The target is the ferritin-like metal-binding protein YciE from Rhodobacterales: MKTTEDIFLAWLRDAHAAEKQALSLLSTQVEHLVHYSELRARIDQHIAETEEQVRALDGLLESYDTDSSAIKDVTGRMMAFAQGIGGAGAVDEVVKGSIFSYAFEQMEIASYKALIAVARRLNDPRAVEVLEAILRQEEAMAQWLAENLEAVTNEYLLRNESGEEAKR
The binder is an 85-residue minibinder made of helices, and its starting sequence was: SPYSDMVRRNVLMVLELMLMLFDDELPDEVKEAVEELKEAIEDGKSNEEVIEKMIEVIEEIEKNGLPQLKGIVFMLKILIRRLSH

Structure prediction before any mutation:
Amino acid sequence: MKTTEDIFLAWLRDAHAAEKQALSLLSTQVEHLVHYSELRARIDQHIAETEEQVRALDGLLESYDTDSSAIKDVTGRMMAFAQGIGGAGAVDEVVKGSIFSYAFEQMEIASYKALIAVARRLNDPRAVEVLEAILRQEEAMAQWLAENLEAVTNEYLLRNESGEEAKR
Amino acid sequence: SPYSDMVRRNVLMVLELMLMLFDDELPDEVKEAVEELKEAIEDGKSNEEVIEKMIEVIEEIEKNGLPQLKGIVFMLKILIRRLSH
């Protein structure tokens, strides 16, 4: 029978893995941007936030001192499976890339809300505080993308109508 | 479970994103796999059955040489991992 702590650790490991992979996504995205300096700057900020999030998640995992060969075995197979996608920046059009990023952030938000609920059930206020800080960063990134999508789209259309490079 | 239901809603969101961004680039085989996955979710099939259908979507994408869908495949792989718990 899985305990609440077992569930928390499994989902926490999933979040940690997703954030490490998201660094590759964000780095590839920022490298493609040429003409969208505000978007590039916000992605640079979020890369730094995501690096901090990985460290915070490492700290939570260490505090629970978990090492399970069953969990490692499943994680190892899923990590090998995930590693085959390499650089998740295949969306090279800036408007489509922004929409993709917004959807990814919403998926992260849902995951952290679930994690926070489990942390509260465990009566672990330190874990709640750490996860809520991460959640606020993900919400801020999603909000920024939503607020700036019109400007990015307008710049794309202006550049395309002028015969200039618009995708990046 | 509420967690599994949340992950399934995220799967549906990713499928809608795929259709919104790439509809005119999707071969019929990929669209058929997507519909089968949607049906499995709608029918309340087990997590194992839903994961099998998600893998089939990924396999059809890769078989048809669709590198523009690498981001979609990335998101589906994350969700498979989450449904496995």
């Amino acid at each position: 029978m899985k305990t609440t702590e077992d569930i928390f650790l499994a989902w926490l490991r999933d979040a940690h893995a997703a954030e490490k992979q998201a660094l590759s996504l964000l780095s590839t995205q920022v490298e493609h941007l040429v003409h969208y300096s505000e978007l590039r700057a916000r992605i640079d900020q979020h890369i730094a936030e995501t690096e901090e999030q990985v460290r915070a998640l490492d700290g939570l995992l260490e505090s629970y001192d978990t090492d399970s060969s069953a969990i490692k075995d499943v994680t190892g197979r899923m990590m090998a499976f995930a590693q085959g996608i390499g650089g998740a920046g295949a969306v090279d059009e800036v408007v489509k890339g922004s929409i993709f990023s917004y959807a990814f952030e919403q998926m992260e938000i849902a995951s952290y809300k679930a994690l926070i609920a489990v942390a509260r059930r465990l009566n672990d206020p330190r874990a709640v505080e750490v996860l809520e800080a991460i959640l606020r960063q993900e919400e801020a990134m999603a909000q920024w993308l939503a607020e700036n999508l019109e400007a990015v789209t307008n710049e794309y259309l202006l550049r395309n109508e002028s015969g200039e490079e618009a995708k990046r | 479970s509420p967690y599994s239901d949340m992950v399934r809603r995220n799967v549906l969101m990713v499928l809608e994103l795929m259709l919104m961004l790439f509809d005119d680039e999707l071969p019929d085989e990929v669209k058929e796999a997507v519909e089968e996955l949607k049906e499995a979710i709608e029918d309340g099939k087990s997590n194992e059955e839903v994961i099998e259908k998600m893998i089939e979507v990924i396999e059809e994408i890769e078989k048809n040489g669709l590198p523009q869908l690498k981001g979609i495949v990335f998101m589906l792989k994350i969700l498979i991992r989450r449904l496995s718990h």

Every structure, contact and binding outcome described here was computed by a model, and nothing was measured in the laboratory.

The site is mostly a helical surface. One target helix offers A10, W11, D14, A18 and Q21; another offers M78 and F81; a third offers K96, F100, A103, F104, M107, A110, S111 and A114. A loop containing I85 and V91 lies at one edge. It is a largely greasy face with a few charges, notably D14 and K96. In the starting model, the binder covered it mainly with its helices 1 and 4, with some help from helix 3. Edits were tried one after another, each on the best sequence so far, called the parent sequence.

The first variant carried L21G. L21 sits near the end of the binder's helix 1, where its side chain lay against the target's K96 and its backbone hydrogen-bonded to the same residue. The interaction made by the L21G variant was predicted to lose a great deal of strength against the parent sequence, so L21 stayed. The model gave no reliable placement for G21. Glycine has no side chain to cover the target and tends to loosen helices, which probably contributed.

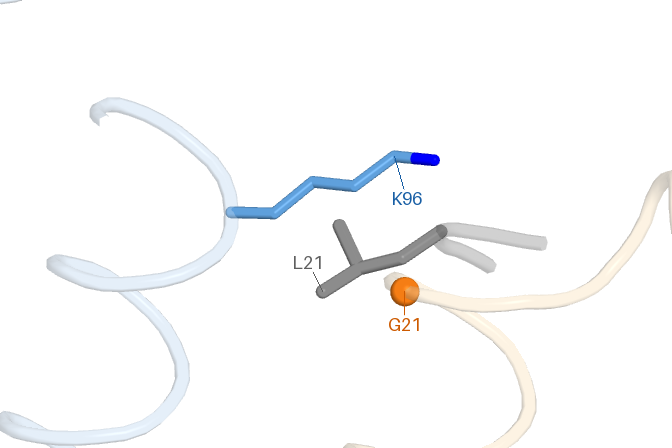
L21G beside the target's K96, with the old side chain in gray, the new residue in orange and the target in blue. The close-ups each come from a single predicted structure, whose polar contacts are dashed; the text counts only contacts that most of the models share.

The next variant combined Y3M, P67F and I78V. Y3, at the start of helix 1, rested on the target's W11 and A114. P67, in the loop before helix 4, had no lasting contact, and I78 on helix 4 touched A18 and M107. Together the three edits were modelled to leave a much weaker binder, and none was kept. No dependable pose came with the prediction, so the contacts can't say which edit did the harm. Losing tyrosine's aromatic ring beside W11 is one possible cause.

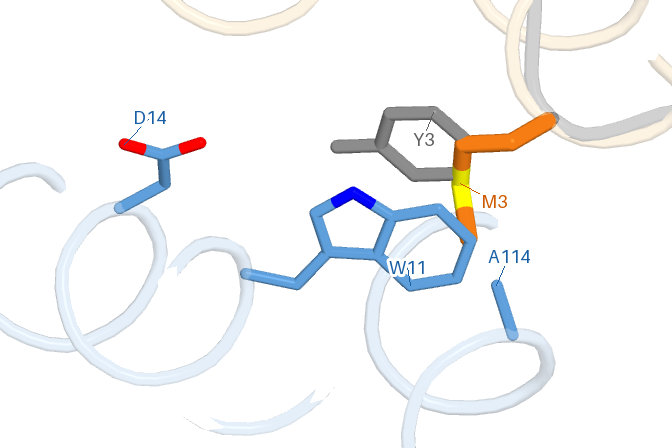
Y3M laid onto the earlier design's pose, near the target's W11, D14 and A114.

Then came L17F, F22M and R82F. L17 packed against the target's F100 and A103, and F22 against V91, both from helix 1. On helix 4, R82 lay along D14 and hydrogen-bonded to S111. For this variant, the predicted strength of binding shrank sharply, and the parent sequence was unchanged. The new interface could not be placed with confidence. R82F did remove a charged, hydrogen-bonding side chain from a spot near an acidic residue, but the three effects can't be separated.

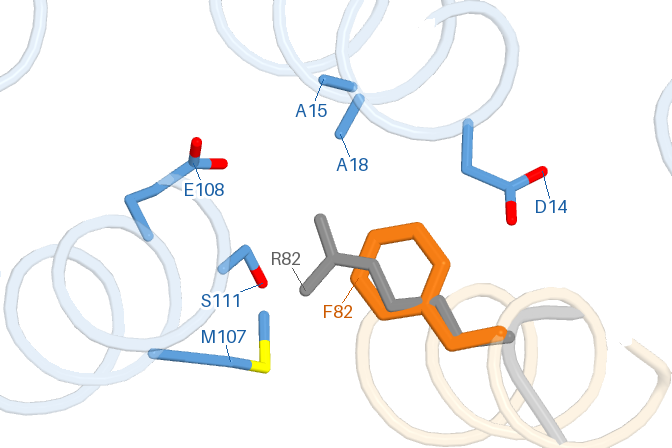
R82F laid onto the earlier design's pose, among the target's D14, A15, A18, M107, E108 and S111.

V73A was tried alone. V73, on helix 4, packed against I85 in the target's loop. Per the model, binding after V73A moved downward relative to the parent sequence, and valine was retained. The pose was too uncertain to read new contacts from. Alanine is smaller than valine, so a likely reason is that it covered less of the greasy surface around I85.

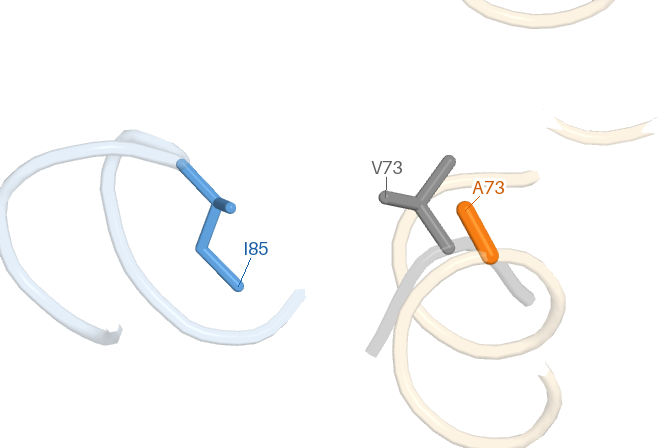
V73A facing the target's I85.

Y3S returned to the start of helix 1, where Y3 still lay on the target's W11 and A114. Against the parent sequence, Y3S likely lost on binding, and by a wide margin, so Y3 remained. Here the edit stood alone, and so did its predicted cost. Again the model offered no trustworthy pose. Serine is small and polar, and presumably could not replace tyrosine's broad aromatic contact with W11.

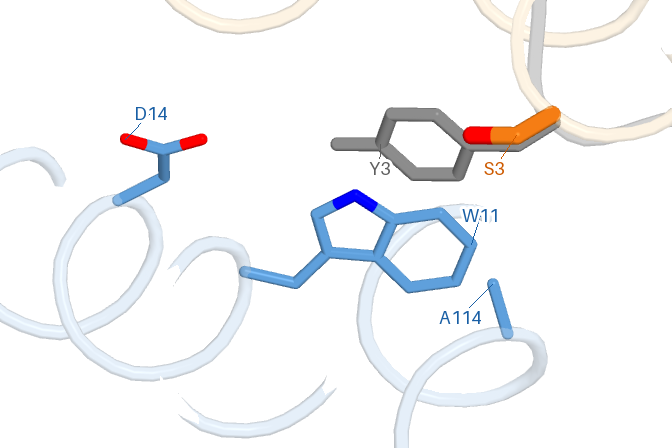
Y3S laid onto the earlier design's pose, near the target's W11, D14 and A114.

R81H changed a residue near the end of helix 4. R81 packed against the target's D14 and formed a salt bridge with it. The interaction made by the R81H variant was predicted to lose strength against the parent sequence, and arginine was kept. The altered interface was not confidently modelled. Histidine is shorter and mostly uncharged at neutral pH, so a weakened attraction to D14 is a reasonable inference.

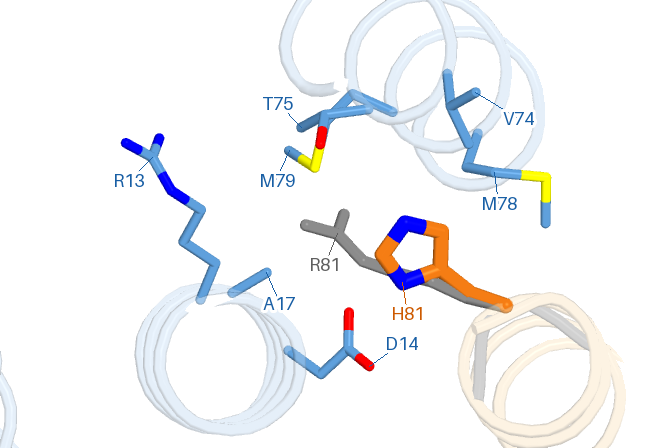
R81H laid onto the earlier design's pose, with the target's R13, D14, A17, V74, T75, M78 and M79.

The following variant paired E62V with K77E. E62, on helix 3, had no steady contact with the target. K77, on helix 4, packed on F81 and used its side chain to hydrogen-bond to that residue's backbone. The pair was modelled to leave a stronger binder, and both edits joined the parent sequence. V62 now packed on the target's I85, while E77 made only light contact with Q21, M78, F81 and A82. Swapping a charge for a greasy side chain beside I85 may have helped, though neither edit was tested alone.

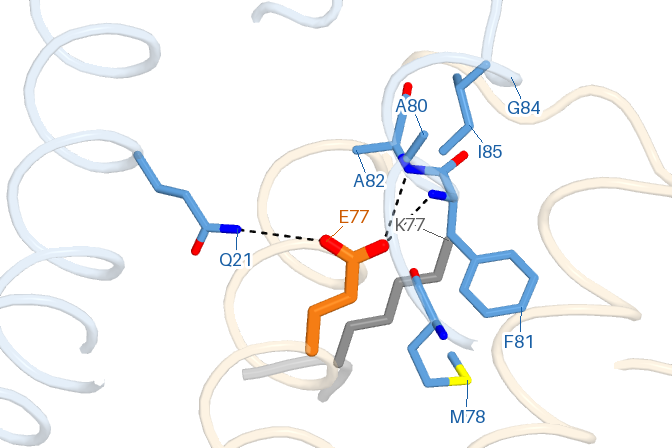
K77E near the target's Q21, M78, A80, F81, A82, G84 and I85.

E77R and H85N came next. E77 had just those light contacts, whereas H85, at the binder's tail, hydrogen-bonded to D14, packed on A10 and made a backbone hydrogen bond to K2. For the E77R and H85N variant, the predicted strength of binding shrank, and both edits were dropped. R77 packed on A82, but N85 kept only faint contacts with K2, W11 and I71. The loss of H85's hydrogen bonds may have mattered, although the charge reversal at 77 could equally be responsible.

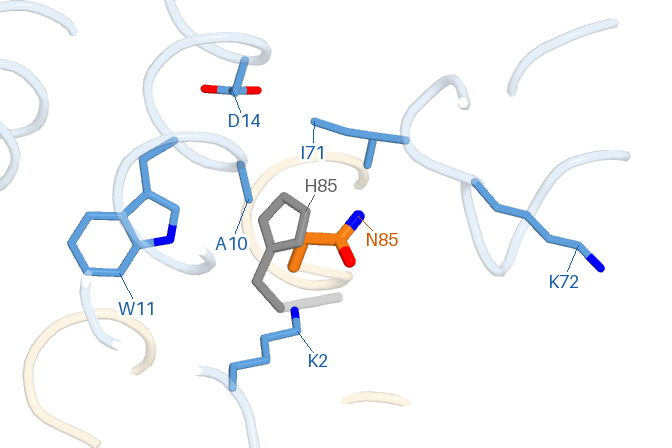
H85N near the target's K2, A10, W11, D14, I71 and K72.

N10Q altered the middle of helix 1, where N10 brushed against the target's M107 and A110. Per the model, binding after N10Q moved upward relative to the parent sequence, and Q10 was carried forward. Its own contacts stayed as light as before. Elsewhere, F22 now packed on V91 and E77 on F81. Glutamine is longer than asparagine but equally polar; the contacts at position 10 don't explain the gain.

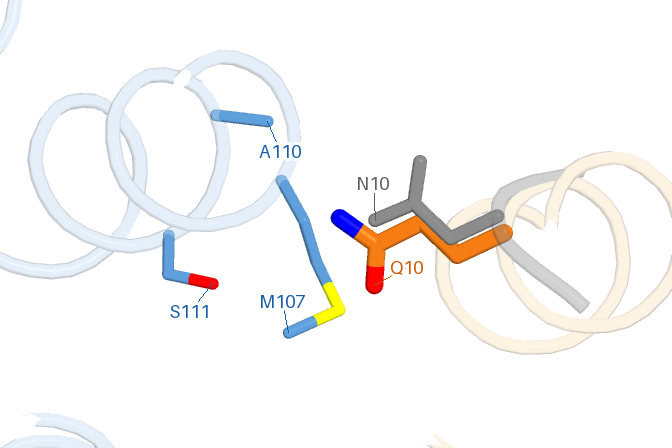
N10Q near the target's M107, A110 and S111.

Then E59D, P67E and R82P were combined. E59, on helix 3, had no steady contact; P67 lightly touched I85, G86 and G89; R82 hydrogen-bonded to S111. Against the parent sequence, this variant likely lost on binding by a large margin, and all three edits were discarded. No reliable interface emerged. Proline commonly disrupts helices and can't replace arginine's charge, making R82P a plausible contributor, but not a proven one.

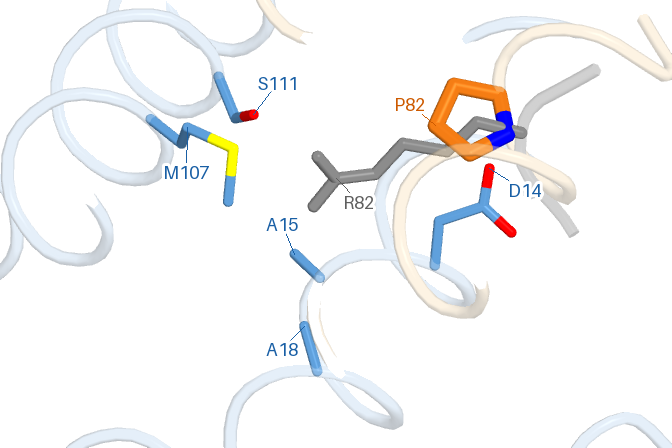
R82P near the target's D14, A15, A18, M107 and S111.

Another variant joined L21F, F22Y and G71Y. L21 packed on K96, I99 and F100, with its backbone hydrogen-bonded to K96. F22 packed on V91, and G71, on helix 4, only grazed L25 and F100. The interaction made by this variant was predicted to gain strength over the parent sequence, so all three edits were kept. F21 held the same packing without the backbone hydrogen bond, Y22 shifted onto F100, and Y71 packed on L25, V91 and F100. More aromatic surface around F100 probably helped, but the credit can't be divided among the edits.

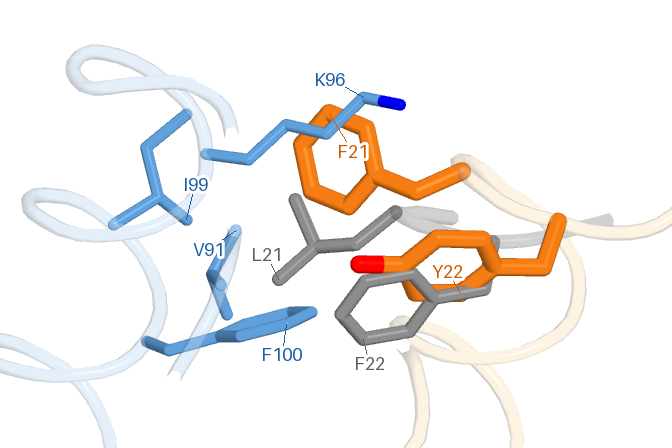
L21F and F22Y beside the target's V91, K96, I99 and F100.

K70Q, L79A and R82Y were all on helix 4. K70 packed on L25 and I85, L79 packed on M107, and R82 hydrogen-bonded to S111 and formed a salt bridge with E108. The three edits were modelled to leave a much weaker binder, and the parent sequence stood. Q70 moved to G86 and A90, A79 lost its contact, and Y82 packed on D14, A18, M107 and S111. Losing L79's greasy contact and R82's charge pairing are both possible reasons.

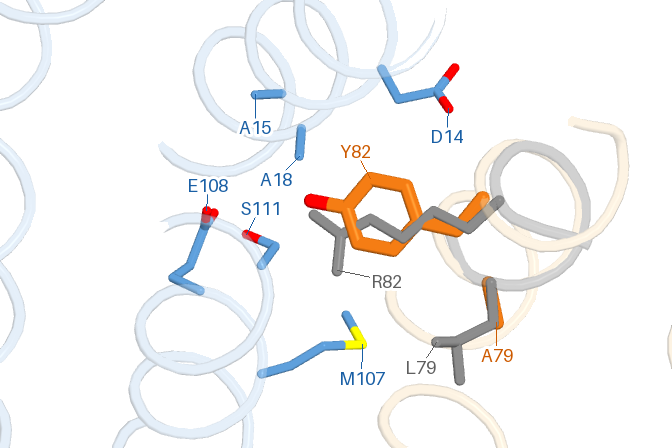
R82Y and L79A near the target's D14, A15, A18, M107, E108 and S111.

Q10M revisited helix 1, where Q10 now packed firmly on M107. For the Q10M variant, the predicted strength of binding shrank greatly, and Q10 was retained. M10 still packed on M107. The binder's M75 lost its contact with F104, while K70 gained one with G89. Such small changes don't account for so large a predicted drop.

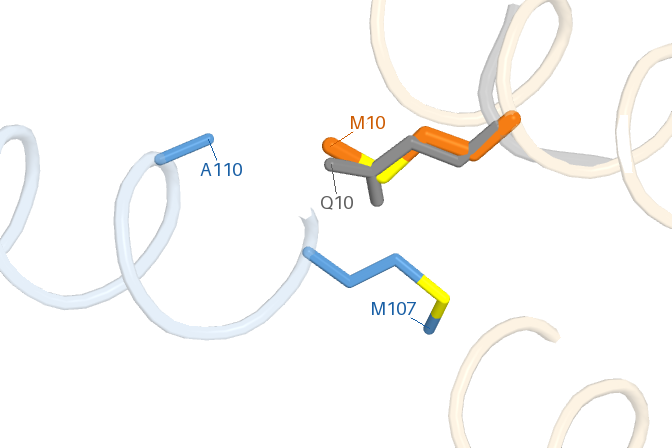
Q10M near the target's M107 and A110.

Y3P and R82Q were then tried together. Y3 packed on W11 and A114, while R82 held its salt bridge with E108 and its hydrogen bond to S111. Per the model, binding after Y3P and R82Q moved far downward relative to the parent sequence, and neither edit was kept. P3 had no steady contact, and Q82 kept the hydrogen bond but not the salt bridge. The lost aromatic contact and the lost charge may both have contributed.

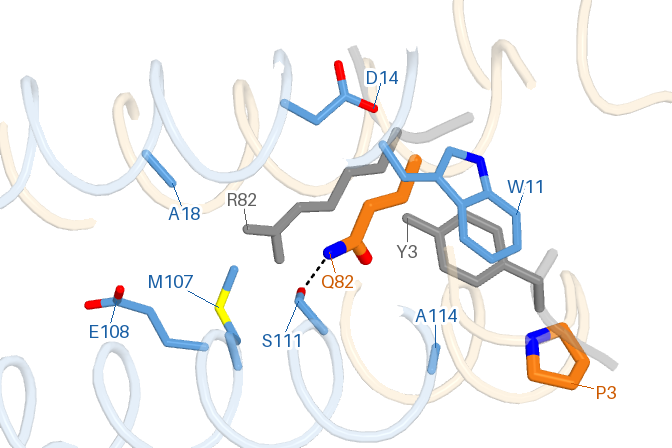
R82Q and Y3P near the target's W11, D14, A18, M107, E108, S111 and A114.

V73F placed a bigger side chain on helix 4, where V73 packed on F81, A82 and I85. Against the parent sequence, V73F likely lost on binding, again by a large margin, so valine stayed. F73 kept F81 and A82 but let go of I85. Nearby, the binder's I55 lost M78, I58 lost F81 and F74 lost A22. Phenylalanine was perhaps too bulky for this spot.

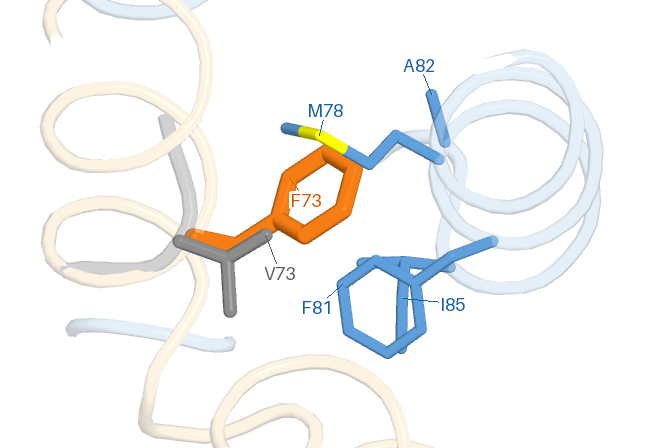
V73F near the target's M78, F81, A82 and I85.

P67Q and F74Y formed the next pair. P67 made light contacts with I85, G86 and G89, while F74, on helix 4, packed on Q21, A22, L25 and F104. The interaction made by this variant was predicted to lose strength against the parent sequence, and both edits were left out. Q67 still touched the loop lightly. Y74 gave up A22 and F104 and picked up A82. Tyrosine's added polar group may have suited that greasy pocket poorly, but P67Q clouds the reading.

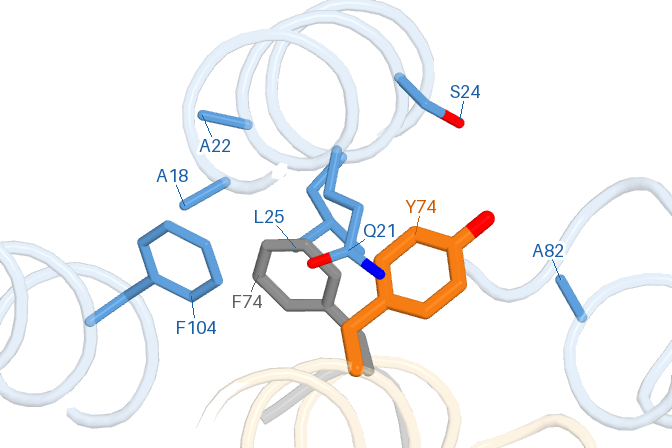
F74Y near the target's A18, Q21, A22, S24, L25, A82 and F104.

Y22D tested the residue packed on F100 from helix 1. Y22D was modelled to leave a much weaker binder, so Y22 was retained. D22 made no steady contact with the target, and the binder's F74 lost A22. Aspartate is small, charged and not aromatic, so it probably could not replace tyrosine against F100.

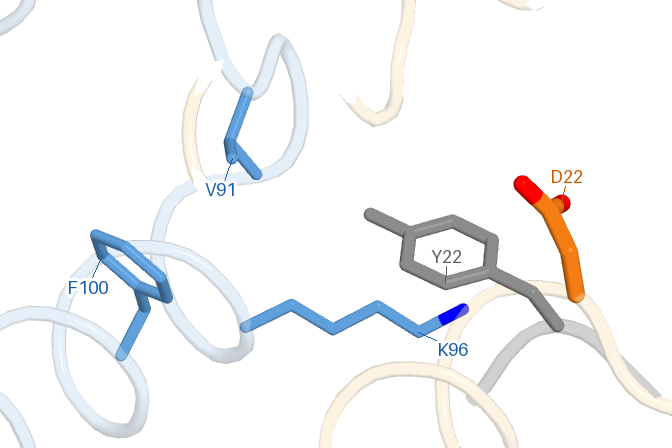
Y22D near the target's V91, K96 and F100.

I78V was then tried alone. I78, on helix 4, now packed on A18 and F104. For the I78V variant, the predicted strength of binding grew, and V78 entered the parent sequence. It kept the same two contacts. V62 regained its packing on I85 and Q68 touched D92, although E25 came close to D92, a like charge. Valine is slightly smaller than isoleucine and may have fitted more easily, but the contacts give only a partial explanation.

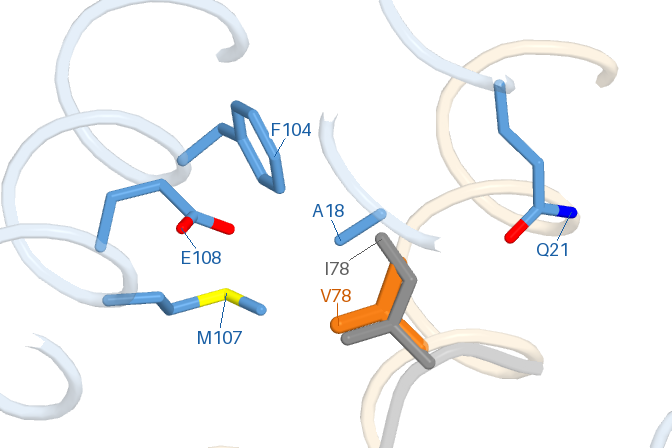
I78V near the target's A18, Q21, F104, M107 and E108.

The overall best design therefore carried N10Q, L21F, F22Y, E62V, G71Y, K77E and I78V, and it was predicted to bind far more strongly than the starting sequence: SPYSDMVRRQVLMVLELMLMFYDDELPDEVKEAVEELKEAIEDGKSNEEVIEKMIEVIEEIVKNGLPQLKYIVFMLEVLIRRLSH

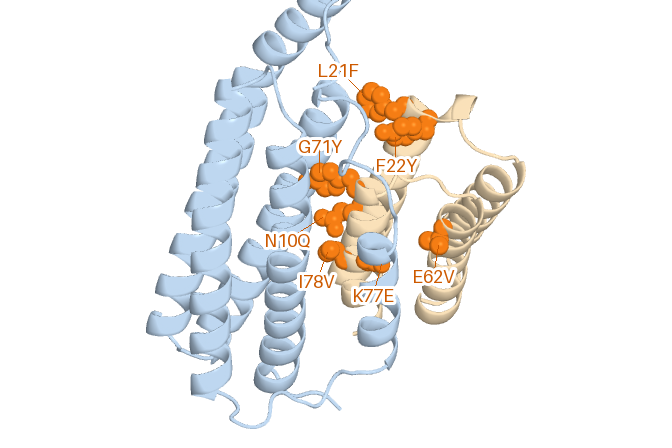
The whole complex, with the target in pale blue, the binder in pale orange and the side chains that differ from the start shown as orange spheres.

What does this target want from a binder? The predictions favor a greasy, partly aromatic face on helices 1 and 4, edged with well-placed polar and charged groups.

On helix 1, position 3 favors tyrosine against W11 and A114. Serine alone was predicted to be costly, and methionine and proline appeared only in losing combinations. Position 10 favors glutamine near M107 over both asparagine and methionine. Position 21 needs a substantial greasy side chain by K96, I99 and F100; glycine fared badly, while phenylalanine arrived in a winning group. Position 22 favors an aromatic residue and should not be aspartate.

On helix 4, position 73 favors valine beside F81, A82 and I85, since both smaller alanine and larger phenylalanine were predicted to weaken binding. Position 78 favors valine near A18 and F104. It also appeared in an early losing trio, where its companions or the different background may have outweighed it. Tyrosine at 71 looks promising around L25 and F100, though it was never isolated.

Charge matters at the edges. Position 81 favors arginine near D14. Arginine at 82 also looks worth keeping, because every variant that replaced it fell sharply, but each carried other edits too. Glutamate at 77 and valine at 62 came in as a winning pair, so their separate value is unknown. H85, F74, L79 and P67 are sensible to leave alone for now, with the same caution. Above all, the predictions advise against stripping away side chains that cover the greasy surface, forcing extra bulk in beside I85, or placing a negative charge against F100.